# A nanobody against a Rhodobacterales PH domain-containing protein

The target, a PH domain-containing protein from Rhodobacterales: MTWDGKKIVGLRDQTVGENAALYEFLLLPEEQVVREFKSVRDCLICTDRRVISIDVQGLRGKKKEFVSIAYASVTAFSVETAGTFDLDSELKIWLSGMGLVQFEFLKGADVMPLISLLSKATIGAK

The starting nanobody: QVQLVESGGGLVQAEGSLRLSCLVSGDIFSYNIMGWYRQAPGKQREFVARIFSSGNTSYADSVRGRFTISKDNSKKTLYLQMGSLQPEDTAVYYCRLNSRNAYWGQGTQVTVSS

In silico complex, binder last:
Amino acid sequence: MTWDGKKIVGLRDQTVGENAALYEFLLLPEEQVVREFKSVRDCLICTDRRVISIDVQGLRGKKKEFVSIAYASVTAFSVETAGTFDLDSELKIWLSGMGLVQFEFLKGADVMPLISLLSKATIGAK
Amino acid sequence: QVQLVESGGGLVQAEGSLRLSCLVSGDIFSYNIMGWYRQAPGKQREFVARIFSSGNTSYADSVRGRFTISKDNSKKTLYLQMGSLQPEDTAVYYCRLNSRNAYWGQGTQVTVSS
């Protein structure tokens, strides 16, 4: 039941739509993809409504797990940004009823749109 | 670097048809998400249709079965074939490229007379 402690590392920017074959079936008609990130095995899709985590499993990547995380379910988040020689960014989000989820982005990943969406959602922006 | 130019709008009678075109300059590939949106006077811009790099499409309920989105990668052109047009389809139609940034065209007016 609880998806606590999940951590996805090594995320880097993708052109929006580059991995659309993986997630297009999940999108609502009016739902807009804002950012797209990918690691070796996993994909993180940021829409205007939610984050979709795609965990590619199995030897040939045939099995996939999709986790939909609504921004409305986020109770808190933190961002640790790169220092002088640390070019990675770490995002932690706390979810009502699911616990903590963590994402680590490689140098140059533009996480600010995701942070903006999280900020709006956690203050109850209308 | 990317410009979207819509064309094909105009005045048409109810039950008529129009085909909108969106020419994309710059580096677009069949792998981007592209779509059509519309805005009637005094209303918010609303989703009409979307096409994915796979060729799969989705439509707003209000246009499903009447409108068809398609693209021609060799011509870098997105199309919206609109049939069975009704006065409530009157709006400015915008094409959109969904990439790292959202790119919008300037819009083309479609007016459906009763």

The site includes a target helix bearing Glu24 and Phe25, the loop from Leu27 to Gln32, and neighbouring strands and loops around Val16 and Val33. Numbering is sequential along each chain, without an antibody scheme, and residues are the binder's unless marked as the target's.

Nothing here is measured: every structure and outcome is a prediction. Each candidate is built on, and compared with, the baseline, the best design so far.

## CDR1 and CDR2

What is your verdict on p.Phe29Pro + p.Asn56Tyr: help, hindrance or neither? A predicted help, and this becomes the baseline. Position 29 makes no steady contact either way. Asn56 hydrogen-bonds to target Glu24, whereas Tyr56 lies against both Glu24 and Phe25. The broader aromatic contact may explain the gain, though the replacements arrive together.

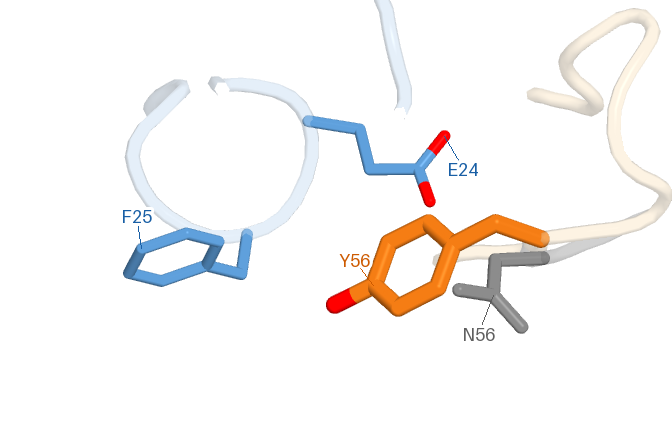
Replacement p.Asn56Tyr beside target Glu24 and Phe25, with the old side chain gray, the new orange and target residues blue. Only one of the repeated predictions is pictured each time, with dashes for its possible hydrogen bonds; the text follows the consensus of the predictions, so the two can differ.

Does p.Asn32Leu + p.Ile33Asn improve binding? No, predicted binding declines sharply. Leu32 trades a hydrogen bond to the target's Val16 backbone for nonpolar contacts. Asn33 bonds to target Gln32 but abandons isoleucine's packing against Gly17 and Val33. The pose shifts, separating Tyr56 from target Phe25 and breaking Arg100's salt bridge to target Asp13.

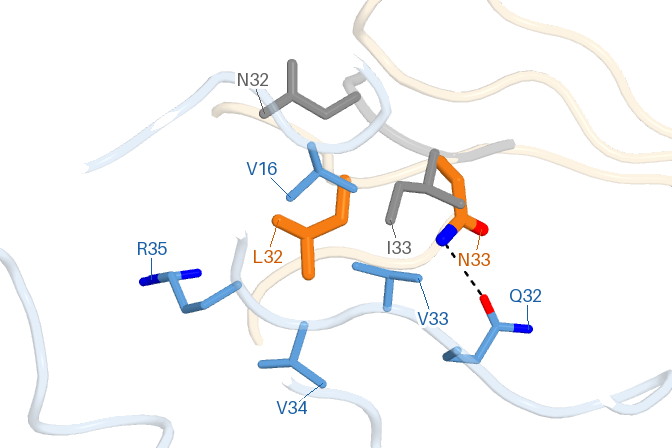
Replacements p.Asn32Leu + p.Ile33Asn near target Val16, Gln32 and Val33, with the old binder overlaid on the new pose.

Can p.Arg50Ile + p.Phe52Val + p.Ser53Asp + p.Tyr56Leu out-bind the baseline? No, it is predicted to fall far short, with no reliable pose. Isoleucine cannot reproduce Arg50's hydrogen bonds to the target backbone, and two aromatic rings disappear from beside the helix. Any of these losses could contribute.

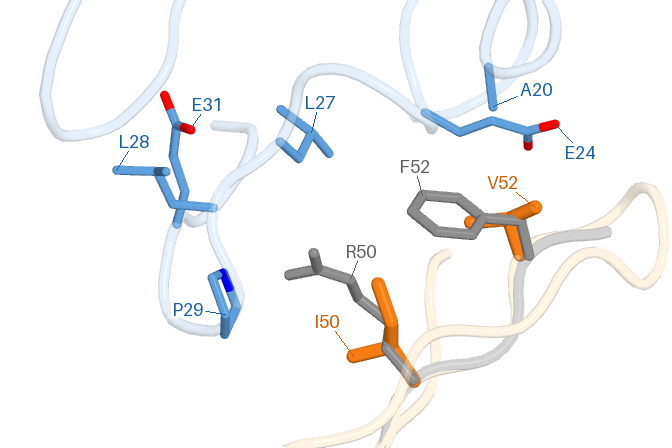
Replacements p.Arg50Ile + p.Phe52Val on the earlier pose, near target Glu24, Leu27 and Pro29.

## Around the target's Pro29 and Gln32

Which binds more tightly, p.Arg50Lys or the baseline? The lysine candidate, by prediction, so it is carried forward. Arg50 bonds to the backbone of target Leu28, Pro29 and Glu31. Lys50 keeps the latter two bonds and rests against Pro29. Its compact charged tip may fit these carbonyl oxygens better, despite losing a partner.

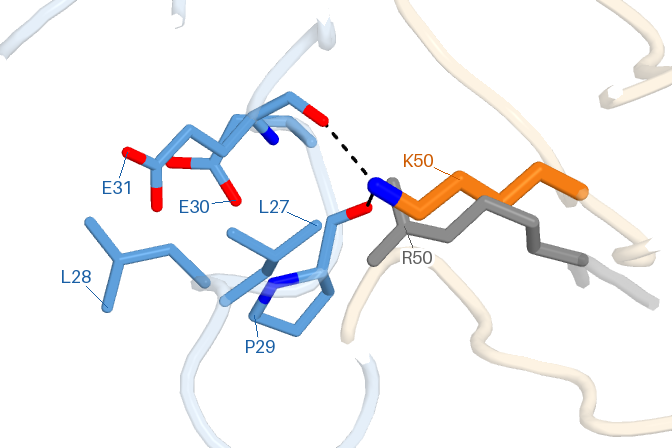
Replacement p.Arg50Lys beside the target loop from Leu27 to Glu31.

Would p.Arg96Leu be a gain or a loss? Neither: predicted binding is about level, and arginine stays. Arg96 hydrogen-bonds to target Gln32, which leucine only grazes. That bond apparently adds little, perhaps because water can satisfy the same groups.

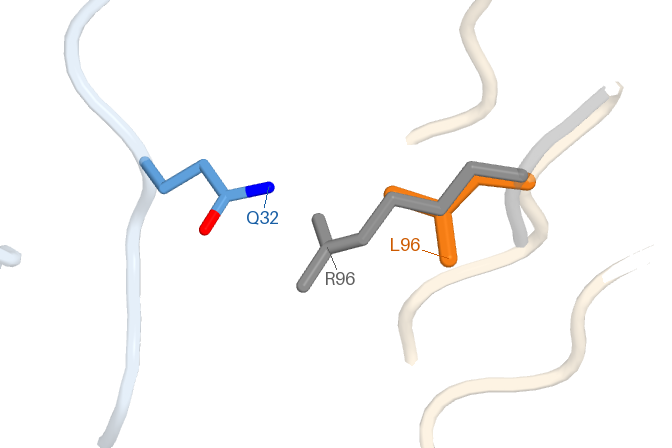
Replacement p.Arg96Leu beside target Gln32.

## The target helix and its surroundings

Is p.Tyr56Leu a help, a hindrance or neither? A large predicted hindrance. Leucine still touches target Glu24 but loses Phe25. Hydrophobicity alone seems insufficient without tyrosine's length and flat ring.

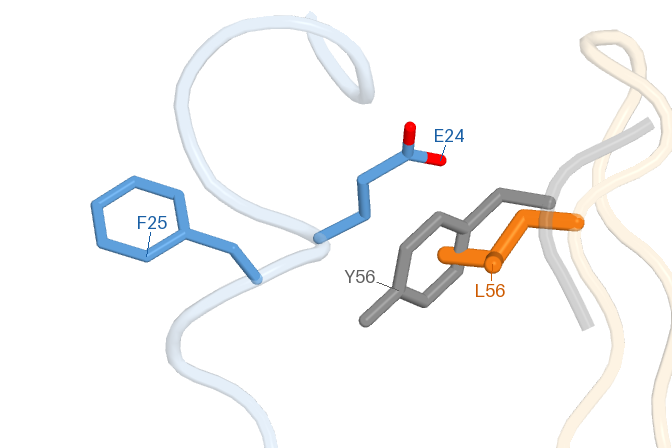
Replacement p.Tyr56Leu beside target Glu24 and Phe25.

Has binding improved with p.Tyr31Val + p.Asn32Ile + p.Ser53Thr + p.Tyr56Arg? No, it is computed to be far poorer, and no convincing pose emerges. Tyr31, Asn32 and Ser53 make little or no contact in the baseline, so losing Tyr56 is a plausible cause, though not an isolated one.

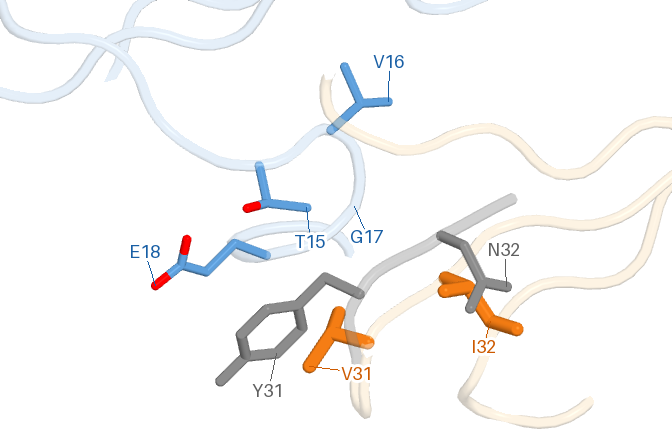
Replacements p.Tyr31Val + p.Asn32Ile near target Thr15 through Glu18.

Can p.Tyr31Leu + p.Tyr56His + p.Asn98Thr + p.Ser99Thr beat the baseline? No, the prediction puts it far behind. His56 misses target Phe25, and Thr98 loses asparagine's hydrogen bond to the target's Val33 backbone. Positions 31 and 99 contribute little contact before or after.

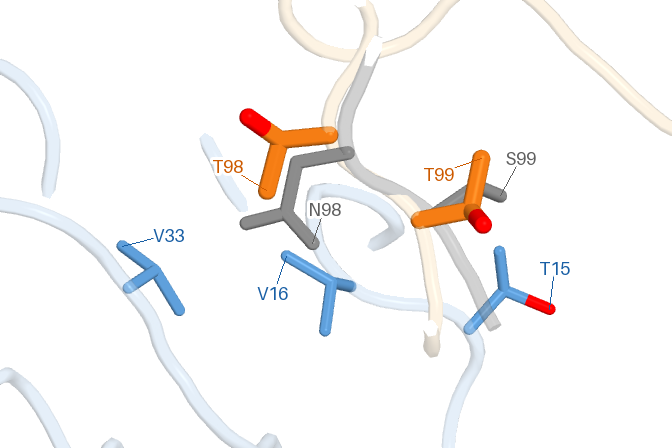
Replacements p.Asn98Thr + p.Ser99Thr near target Thr15, Val16 and Val33.

Compare p.Ile33Arg + p.Ser53Gly + p.Tyr56Glu + p.Ser99Gln with the baseline: which binds more tightly? The baseline, by a wide predicted margin; the candidate has no trustworthy pose. Arginine brings charge where Ile33 meets target Gly17 and Val33, while Glu56 would face the similarly charged target Glu24. Both may be costly.

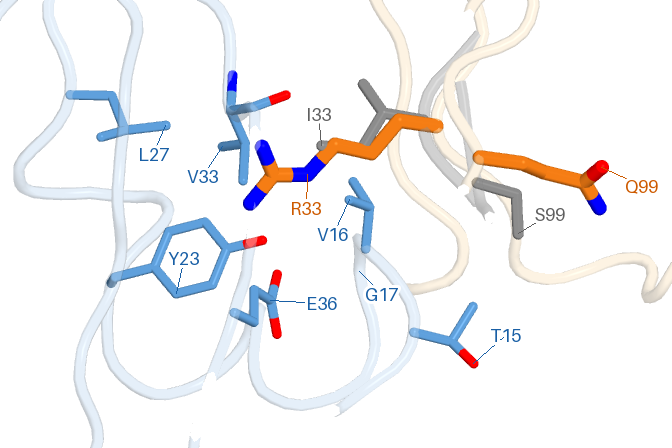
Replacements p.Ile33Arg + p.Ser99Gln on the earlier pose, near target Val16, Gly17 and Val33.

Is p.Tyr31Met + p.Ser54Lys a gain or a loss? A large predicted loss. Position 31 remains without steady contact. Ser54 hydrogen-bonds to target Glu24, but lysine forms no salt bridge in its place and merely brushes Ala21. A short hydroxyl side chain probably suits this distance better.

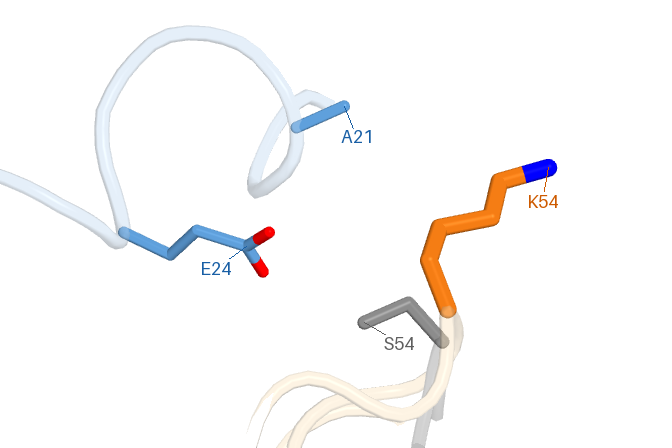
Replacement p.Ser54Lys near target Ala21 and Glu24.

How would you judge p.Tyr31Asn + p.Phe52Trp + p.Ser58Val + p.Ser99Thr? A major hindrance in the prediction, leaving the pose uncertain. Phe52 nestles against target Ala20, Glu24 and Leu27, and Ser58 against Pro29. Larger side chains may crowd either spot, but their effects cannot be separated.

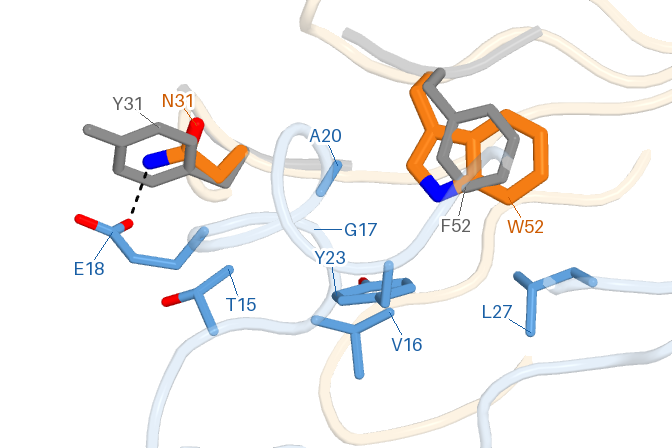
Replacements p.Phe52Trp + p.Tyr31Asn near target Thr15, Ala20, Tyr23 and Leu27.

Does binding improve with p.Lys50His + p.Ser99Trp? No, modelled binding drops steeply. Trp99 gains packing on target Thr15 and a backbone bond to Val16. His50, however, bonds to target Gln32 instead of the Pro29 and Glu31 backbone. Losing that charged anchor probably outweighs the additions.

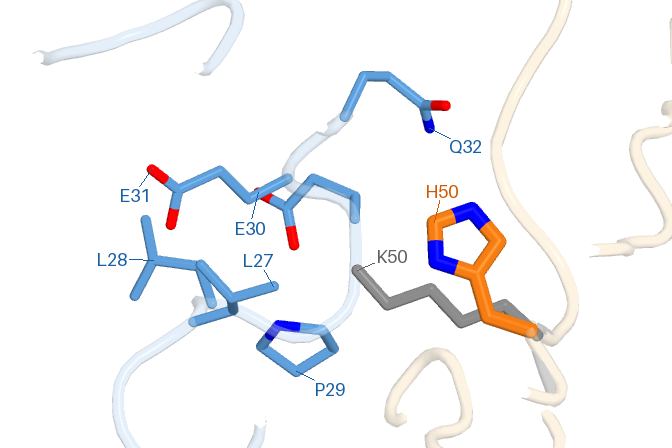
Replacement p.Lys50His beside the target loop from Leu27 to Gln32.

Can p.Tyr56His alone out-bind the baseline? No, it is expected to fall far short. Histidine hydrogen-bonds to target Glu24 and touches Ala20, yet loses Phe25. Asparagine and leucine also miss Phe25, which suggests that reaching it is tyrosine's advantage.

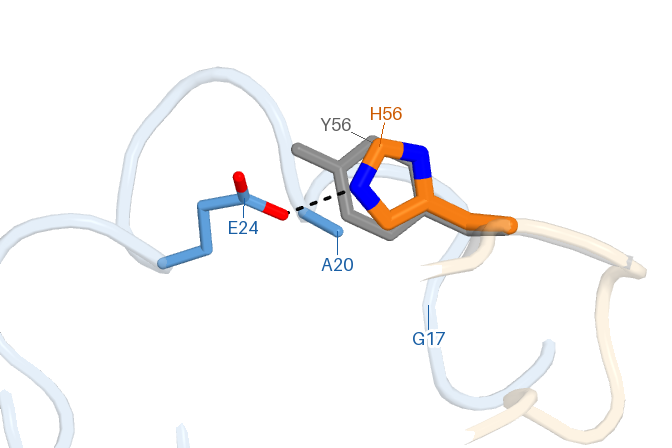
Replacement p.Tyr56His near target Ala20 and Glu24, with the old binder overlaid on the new pose.

## CDR2's flank and CDR3

Which binds more tightly, p.Ser58Gln or the baseline? The baseline is predicted to. Glutamine keeps serine's contact with target Pro29 and adds a hydrogen bond to the target's Leu27 backbone. These contacts do not explain the decline.

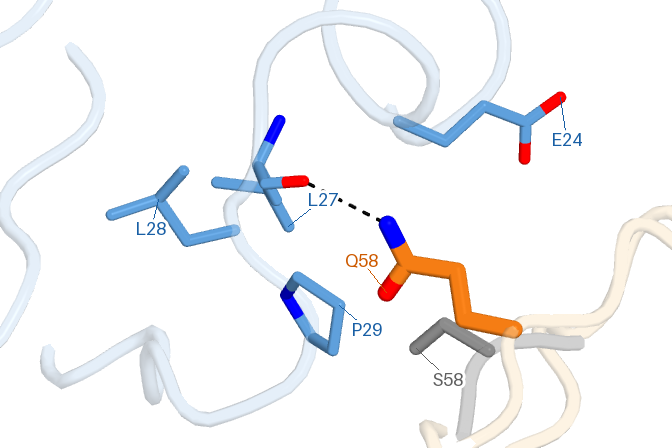
Replacement p.Ser58Gln near target Leu27 and Pro29.

Would p.Tyr56Asn + p.Tyr59Leu + p.Ser99Glu + p.Arg100Gln be a gain or a loss? A heavy predicted loss, without a dependable pose. Tyr59, Ser99 and Arg100 only skim the target in this baseline. Removing Tyr56 may be enough, and extra negative charge could also hurt at this acidic site.

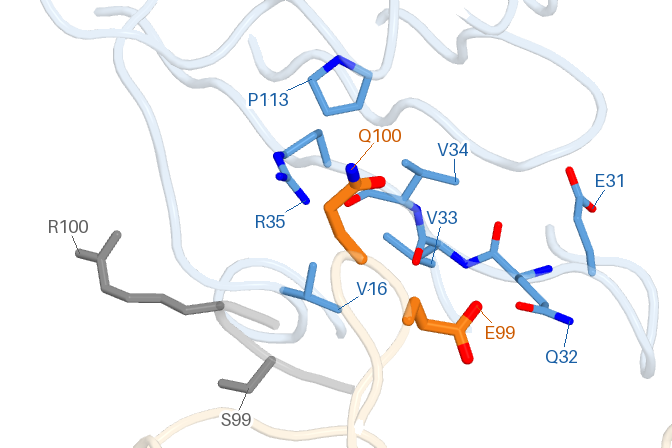
Replacements p.Arg100Gln + p.Ser99Glu on the earlier pose, near target Val16, Val33 and Arg35.

Does p.Tyr31Leu + p.Phe52Thr + p.Tyr56Gly + p.Ser99Pro help, hinder or do neither? It is predicted to hinder greatly, and no credible pose is found. Both rings covering target Glu24 and its neighbours vanish, probably leaving too little packing, while glycine and proline may disturb the binder's loops.

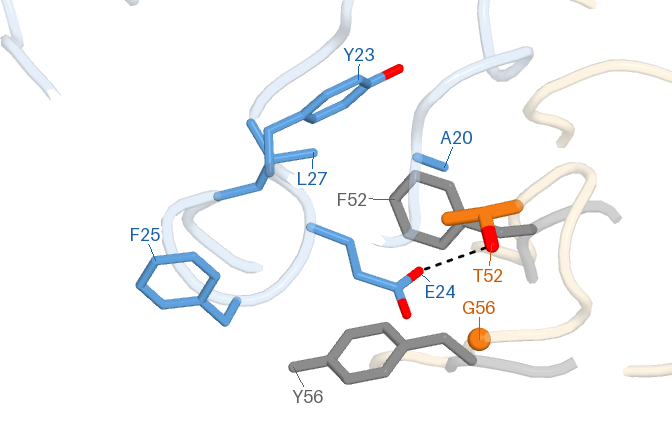
Replacements p.Phe52Thr + p.Tyr56Gly near target Ala20, Glu24, Phe25 and Leu27.

Is binding improved by p.Ser54Thr + p.Ser58Ala + p.Asn98Gln + p.Ser99Ile? Yes, predicted binding improves, and all four are kept. Thr54 preserves the hydrogen bond to target Glu24 and adds packing, while Ala58 still meets target Pro29. Gln98 gives up the bond to target Val33 and, like Ile99, makes only light contact. Elsewhere, binder Pro29, Asn32 and Tyr37 engage target Thr15, Val16 and Gln32, respectively. No single replacement can claim the credit.

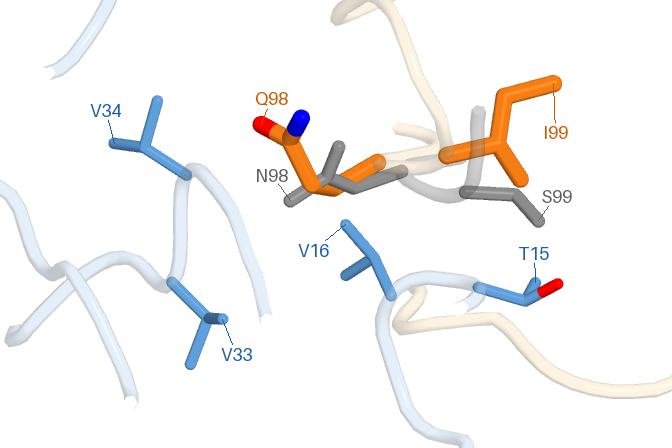
Replacements p.Asn98Gln + p.Ser99Ile near target Thr15, Val16, Val33 and Val34.

## What this target wants

That candidate is the best overall, with a confidently modelled interface and far better predicted binding than the start: QVQLVESGGGLVQAEGSLRLSCLVSGDIPSYNIMGWYRQAPGKQREFVAKIFSTGYTAYADSVRGRFTISKDNSKKTLYLQMGSLQPEDTAVYYCRLQIRNAYWGQGTQVTVSS

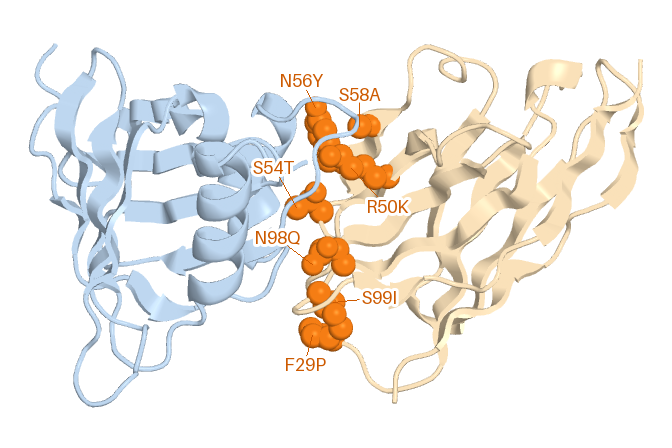
The final complex, with the target pale blue, the binder pale orange and side chains differing from the start as orange spheres.

The predictions most clearly favor Lys50, bonding to the backbone of target Pro29 and Glu31, and Tyr56, spanning target Glu24 and Phe25. Combined replacements also suggest keeping aromatic Phe52 against the helix, a short hydroxyl side chain at 54 for target Glu24, a small residue at 58, and nonpolar Ile33 against target Val33.

In the final model, framework Tyr37 and Phe47 support the target's loop, and Arg100 forms salt bridges with target Asp13 and Asp110, although its contacts vary between designs. Position 96 tolerates leucine, and Asn98's hydrogen bond appears dispensable.

The predictions argue against shrinking Tyr56, removing the positive charge at 50, or placing long side chains at 54 and 58. They favor preserving the helix packing and the backbone anchor over trading either for a new hydrogen bond.